Student: The target is a PPOX class F420-dependent enzyme from Catellatospora.

Target sequence: MPILTEEDVALLNEPQLAHIAVTAFDGSPHVTAVWIDTDGEHIIFNTAKGRVKYDALVRDPRVGVSIVDRANDFRALWVKGTAELVEDGARAHIDKLSHKYLGKDYPFAKEGEERIIVRITPTAKLGQG

Starting minibinder: SNEPKFMVFRTVQLGRNLWEARAIDEDDTDRMVAVRGKSKAEAERKAEREIRRLIRAARRAAQ

Computed backbone of the complex, before any changes:
């Protein structure tokens, strides 16, 4: 049975506010907002080499995901998963996310910056609304 | 310039007298906020104020 339902996939593909929890170097939780989407099976976001989330996920691939519909607190998804870091296609993916959230290609690119796809395999669904 | 660089985006009405605006740090896009207000203008002003505060606090911490 797939962990993500059709309702979960729909929520992930909307431009909702999503939060990612990772384990920082000192073992403490690190939580930040991200732009997010899905391929129907994985939960996907984008980061860059050298960011806190990237460094943390290299050391410990465990991740928590929270997404709540801004208009309906009872429509939500909370999952645990493990992250895979993917270089191929990462620049195209951040542009895709940028179109979803901003309506245009990613406008914040920095010279020399290396984008990374974070592909999360859900391992447990903790709740949904 | 030393002025914080940010973008306010996706300001939406969530209900009667309830608006939400988002802001993102253009120089560190892991820094984002979502802020609510009673009007579109109030939500956007609050989001701008909060992202500026976070950017300046981050600059002080890096010093």
């Amino acid at each position: 049975m797939p962990i993500l339902t059709e309702e979960d996939v729909a929520l992930l593909n909307e431009p909702q506010l999503a939060h990612i929890a990772v384990t920082a170097f000192d073992g403490s939780p690190h939580v930040t907002a991200v732009w997010i989407d899905t391929d129907g099976e994985h939960i996907i976001f984008n980061t860059a080499k050298g960011r806190v989330k990237y460094d943390a996920l290299v050391r410990d691939p465990r991740v928590g995901v929270s997404i709540v519909d801004r208009a309906n607190d009872f429509r939500a998804l909370w999952v645990k998963g493990t992250a895979e870091l993917v270089e191929d296609g990462a620049r195209a993916h951040i542009d895709k996310l940028s179109h979803k959230y901003l309506g245009k290609d990613y406008p914040f690119a920095k010279e020399g910056e290396e984008r990374i796809i974070v592909r999360i395999t859900p391992t447990a669904k903790l709740g949904q609304g | 310039s030393n002025e914080p660089k940010f973008m306010v985006f996706r300001t939406v009405q969530l209900g009667r007298n309830l608006w939400e605006a988002r802001a993102i740090d253009e120089d560190d896009t892991d820094r984002m906020v979502a802020v609510r207000g009673k009007s579109k203008a109030e939500a956007e002003r609050k989001a701008e104020r909060e992202i500026r505060r976070l950017i300046r606090a981050a600059r002080r911490a890096a010093q």

Tutor: None of these binders has been made or tested, so every structure and outcome here is a prediction.

Student: The first step is D30E, in a loop of the binder. How does it fare?

Tutor: It ranks worse than the starting design, which remains the reference. The binder's Asp30 forms salt bridges with the target's Arg51 and Lys53. Glutamate keeps the charge and reaches one methylene farther, yet the mutant has no reliably predicted placement on the target. The extra length may fit poorly in the loop as it stands, but there are no new contacts to check that against.

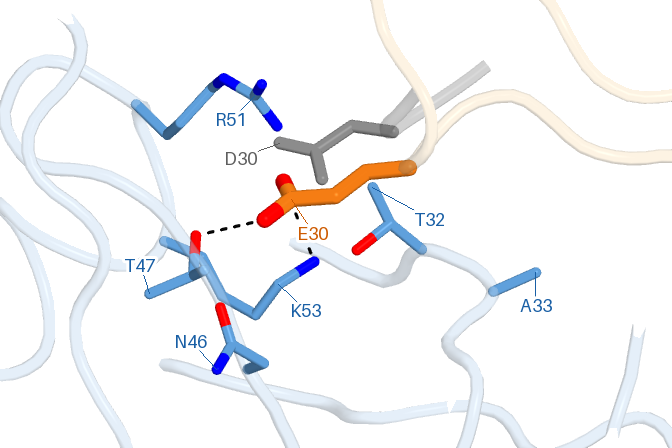
D30E near target residues Thr32, Arg51 and Lys53, with the old side chain in gray, the new one in orange and the target's residues in blue. These views use one predicted model apiece and draw its polar contacts as dashes; some don't hold up in repeat predictions, and the text doesn't count them.

Student: What about L14F, on the binder's second strand?

Tutor: This mutant is predicted to bind more tightly and becomes the reference. Leu14 rests against Arg70 in a target loop, and Phe14 keeps that contact while also reaching the target's Ala71. An aromatic ring offers a broad, flat face to an arginine side chain, so fuller coverage of this loop is a plausible reason for the gain. Nearby, the binder's Glu20 stops packing against Arg70, though the two are paired by charge in the new reference.

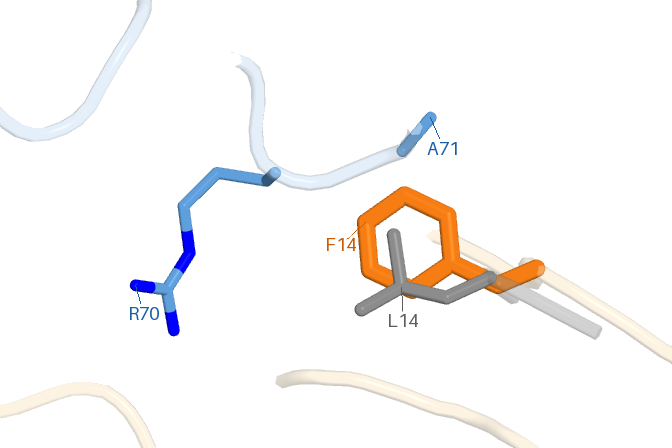
L14F beside the target's Arg70 and Ala71.

Student: On the same strand, what does V12T do?

Tutor: It ranks about the same, so Val12 stays. In the reference, this valine has no consistent contact with the target, and threonine makes none either. Both are branched at the beta carbon and suit a strand, which may be why trading a methyl for a hydroxyl matters so little. The binder's Phe9 picks up a contact with the target's Tyr101, without an evident benefit.

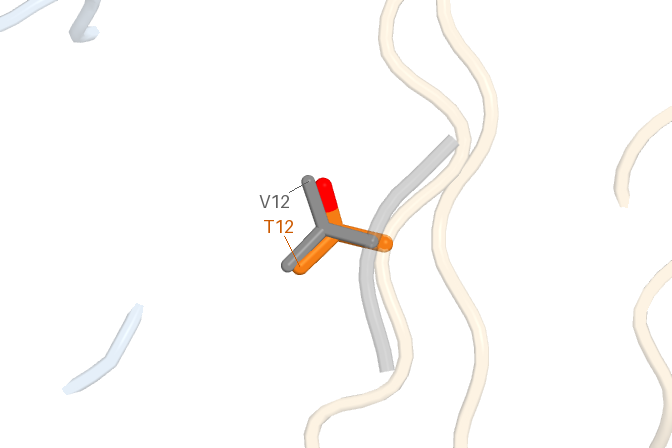
V12T, with no target residue near enough to be shown.

Student: Next is I24F, on the third strand.

Tutor: The modelled interface deteriorates sharply, and the mutation is dropped. The binder's Ile24 sits against two aromatic residues of the target, Trp35 and Phe108. With phenylalanine there, the prediction cannot settle on a bound arrangement. The site is hydrophobic, but shape probably matters too: a long, rigid ring may not fit the space that a compact isoleucine fills.

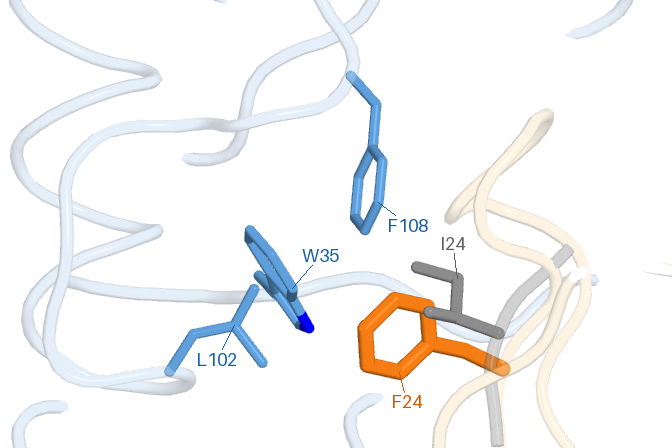
I24F among the target's Trp35, Leu102 and Phe108.

Student: And E26R, in the loop that follows that strand?

Tutor: It underperforms badly in silico, so the reference is unchanged. The binder's Glu26 lies against the target's Phe108, and the arginine mutant yields no trustworthy complex. Glu26 has no salt bridge to lose, but it belongs to an acidic loop facing target residues such as Arg51, Lys53 and Lys110. Reversing its charge could weaken that overall attraction, or the larger side chain could disturb the loop.

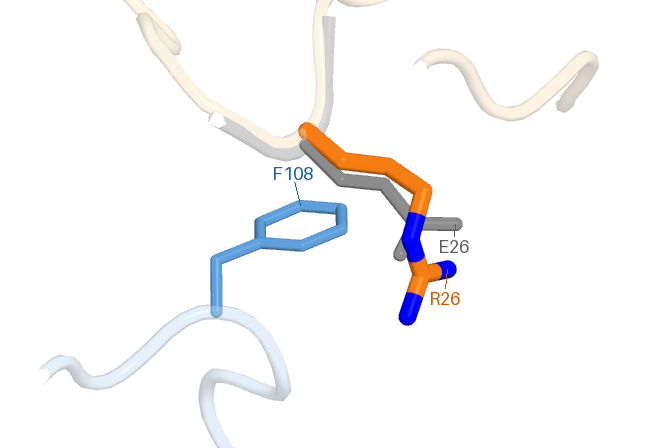
E26R next to the target's Phe108.

Student: How does E20I turn out, back on the third strand?

Tutor: Predicted binding is much weaker, and Glu20 is kept. That glutamate makes a salt bridge with the target's Arg70, whereas isoleucine can only lean against the arginine. The surroundings shift as well, with the binder's Phe14 losing Arg70. The binder's Leu18 now meets the target's Ala71, and its Ala34 touches the target's Leu17 and hydrogen-bonds through the backbone to Arg70. These additions apparently cannot make up for the lost charge pair and aromatic contact.

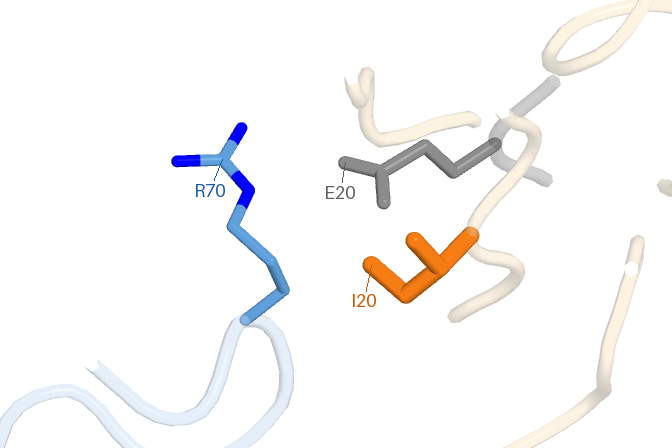
E20I beside the target's Arg70.

Student: What happens with D28W, in the acidic loop?

Tutor: It ranks far worse and is set aside. The binder's Asp28 only grazes the target's Arg51, yet with tryptophan no dependable binding mode emerges. So slight a contact does not explain so large a loss. Aspartate may help shape the turn or contribute to the loop's negative charge, and a bulky indole could upset either role.

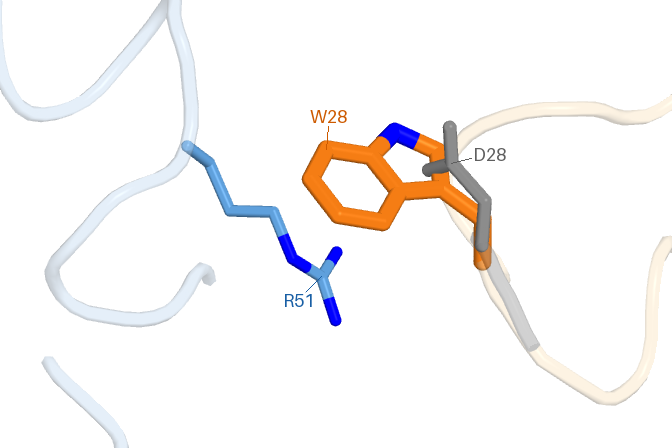
D28W near the target's Arg51.

Student: Now A34I, on the binder's fourth strand.

Tutor: The mutant is predicted to bind more weakly, so alanine stays. Ala34 just brushes the target's Leu17 and Arg70, and isoleucine packs against both. Judged by contacts alone that would look like a gain, so they do not account for the result. One possibility is that the branched side chain crowds Arg70, which the binder's Phe14 and Glu20 already engage.

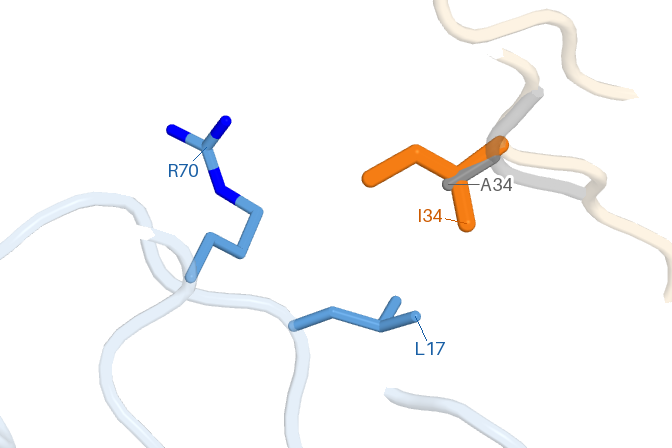
A34I with the target's Leu17 and Arg70.

Student: Returning to binder position 26, what about E26F?

Tutor: It also ranks far below the reference and is not carried forward. Phenylalanine might in principle stack on the target's Phe108, which Glu26 touches, but the mutant cannot be placed on the target with any confidence. Arginine and phenylalanine both remove the negative charge and add bulk. Either change could be responsible, and these two mutations cannot separate them.

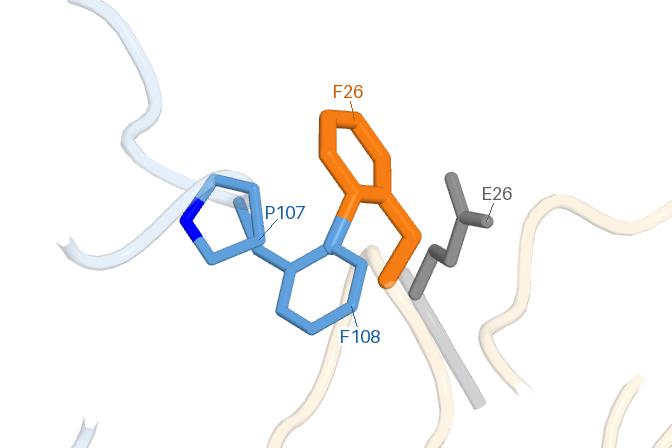
E26F near the target's Pro107 and Phe108.

Student: What does R10L do, in the loop after the binder's first strand?

Tutor: It causes the modelled interface to deteriorate greatly, and Arg10 is retained. The arginine lies against the target's Pro15 and Tyr101, while leucine gives up both and touches the target's Arg70 instead. The binder's Phe9 gains Tyr101 and its Glu20 packs against Arg70, but its Arg22 also comes close to Arg70, putting like charges together. Arginine's length and flat tip seem to suit the proline and tyrosine rings in a way the shorter leucine cannot match.

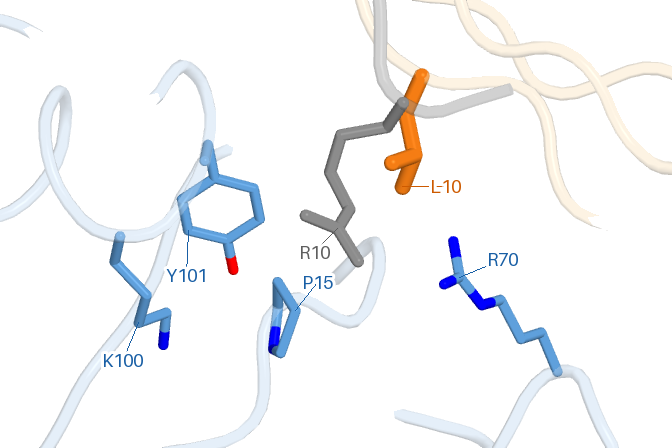
R10L with the target's Pro15, Arg70, Lys100 and Tyr101.

Student: Then comes D27N, again in the acidic loop.

Tutor: Predicted binding is essentially unchanged, and the reference keeps Asp27. The aspartate forms a salt bridge with the target's Lys110, while asparagine holds the same lysine through a backbone hydrogen bond. This particular charge therefore appears dispensable, at least when the replacement has nearly the same shape and a polar link survives.

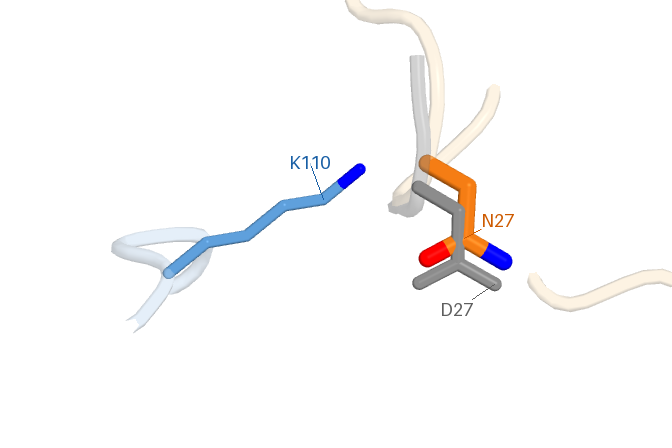
D27N beside the target's Lys110.

Student: How about D30F?

Tutor: This one underperforms by a wide margin in silico and is discarded. The binder's Asp30 pairs with the target's Arg51 and Lys53, and the phenylalanine mutant has no credible bound position. A neutral ring cannot form those salt bridges, and it probably brings too much nonpolar bulk to a charged site.

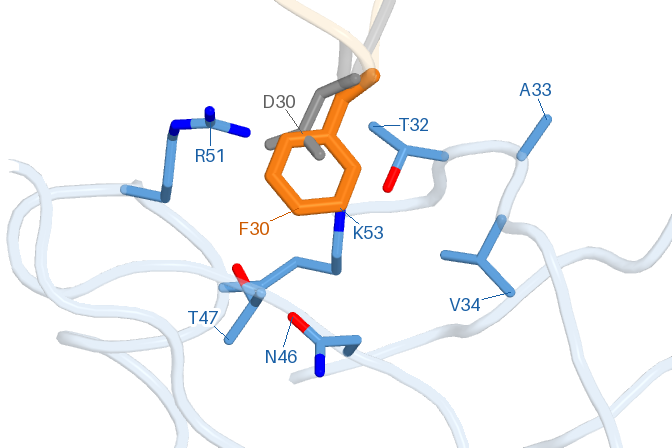
D30F laid onto the earlier design's pose, near target residues including Thr32, Thr47, Arg51 and Lys53.

Student: What is the outcome of M7R, on the first strand?

Tutor: Much weaker binding is predicted, so Met7 remains. The methionine nestles against the target's Leu102 and Phe108, a nonpolar surface well suited to a flexible, greasy side chain. With arginine, the position of the binder becomes uncertain. The likely cost is forcing a charged group, which needs water or a polar partner, against that surface.

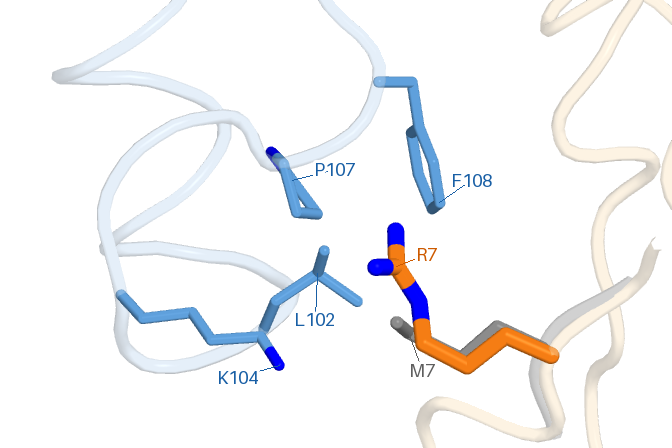
M7R laid onto the earlier design's pose, near the target's Leu102, Lys104, Pro107 and Phe108.

Student: And T29D, in the acidic loop?

Tutor: The modelled interface improves, and T29D joins L14F in the reference. The binder's Thr29 hydrogen-bonds to the target's Tyr106 and touches its Phe108. Aspartate gives up Phe108 but keeps the hydrogen bond, and it adds salt bridges with the target's Arg51 and Arg115. The binder's Asp30 lets go of Arg51, while its Phe9 gains the target's Tyr101. A carboxylate within reach of both arginines probably outweighs what is lost.

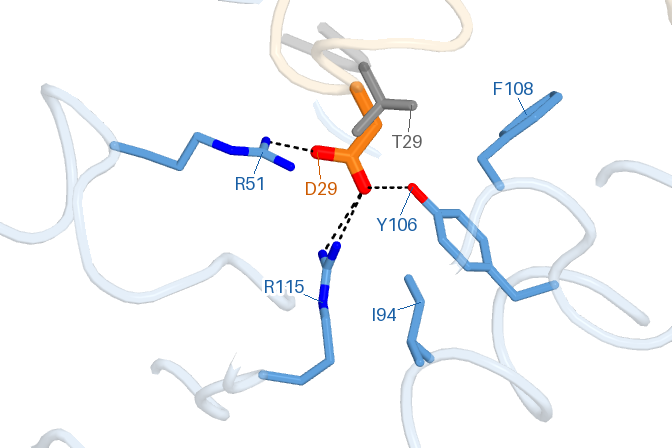
T29D among target residues including Arg51, Tyr106, Phe108 and Arg115.

Student: From that reference, what does F9A do on the first strand?

Tutor: It ranks far worse, and Phe9 is kept. The ring lies against the target's Trp35, Tyr101 and Leu102, whereas alanine scarcely reaches Leu102 alone. That probably leaves a hollow in the hydrophobic center of the interface. The binder's Met32 also loses the target's Ala33. Around the target's Arg70, the binder's Val12 and Glu20 gain packing, and its Arg22 moves in as its Arg36 moves away, but this reshuffling does not appear to compensate.

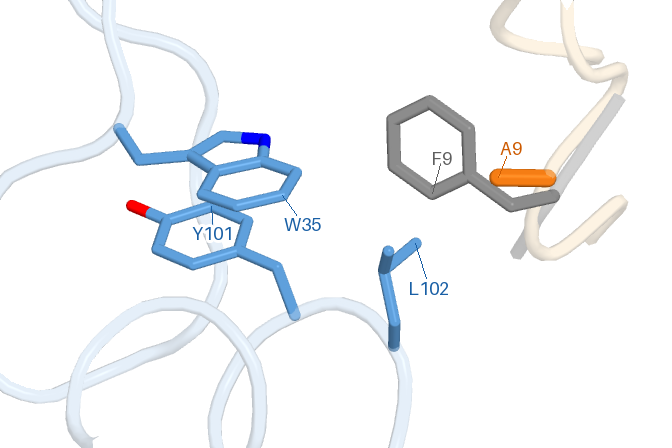
F9A facing the target's Trp35, Tyr101 and Leu102.

Student: What about D30E, this time with L14F/T29D in place?

Tutor: Here it outperforms the reference in silico and is carried forward. The binder's Asp30 touches the target's Thr32 and pairs with Lys53, but no longer with Arg51. Glu30 forms salt bridges with both Lys53 and Arg51, packs along Arg51, and hydrogen-bonds to the target's Thr47 and, through the backbone, to Thr32. The binder's Asp29 also settles against the target's Tyr106, though its Phe9 loses Trp35.

The same mutation ranked worse in the starting design, so its value depends on context. With Asp29 engaging Arg51, position 30 may need the longer reach to share that arginine. This is an inference, since the two backgrounds also differ by L14F.

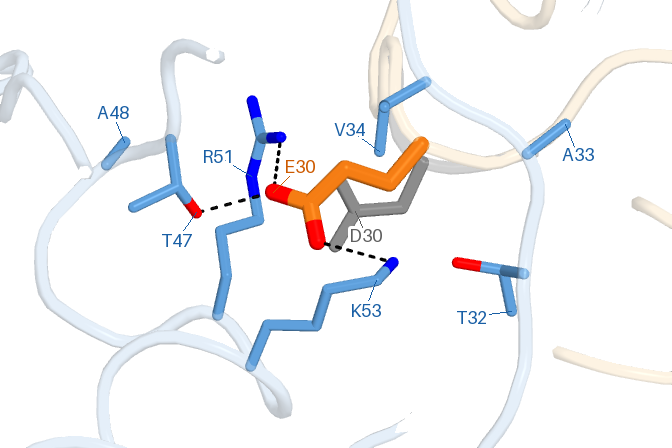
D30E among target residues including Thr32, Thr47, Arg51 and Lys53.

Student: Which design comes out best overall?

Tutor: The one carrying L14F/T29D/D30E. It ranks far better than the starting design, and its interface is predicted with confidence.

Final sequence: SNEPKFMVFRTVQFGRNLWEARAIDEDDDERMVAVRGKSKAEAERKAEREIRRLIRAARRAAQ

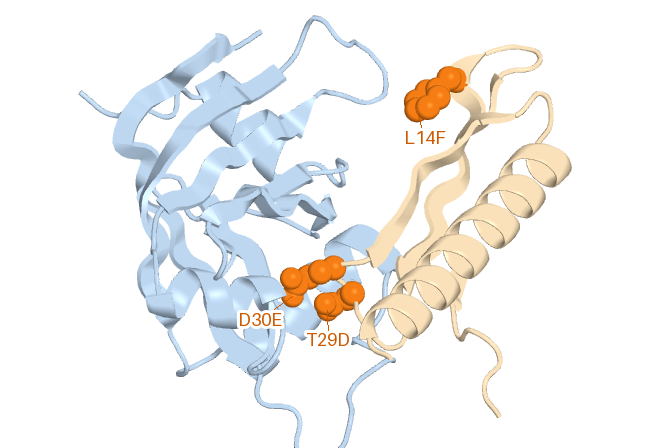
The whole final complex, with the target in pale blue, the binder in pale orange and the side chains that differ from the start as orange spheres.

Student: What does this target want from a binder?

Tutor: The predictions favor a well-fitted hydrophobic center with charge matching on either side. In the center, the binder's Met7, Phe9 and Ile24 cover the target's Trp35, Tyr101, Leu102 and Phe108, calling for a flexible nonpolar chain, an aromatic ring and a compact branched chain, respectively. The binder's Arg10 supplies a long side chain against the target's Pro15 and Tyr101. Its Arg22 and Met32 also make contacts, but were never varied.

On one side, the target's Arg70 is best served by an aromatic ring at binder position 14 and an acid at 20, with a small residue at 34. On the other, the target's Arg51, Lys53 and Arg115 favor an acidic loop, with Asp29 and Glu30 together and the acids at 26 and 28 retained. Conservative swaps at binder positions 12 and 27 are tolerated.

The predictions argue against putting a charge at position 7, shrinking Phe9 or Arg10, enlarging Ile24 or Ala34, making position 20 nonpolar, or placing bulky aromatic or positive residues in the acidic loop.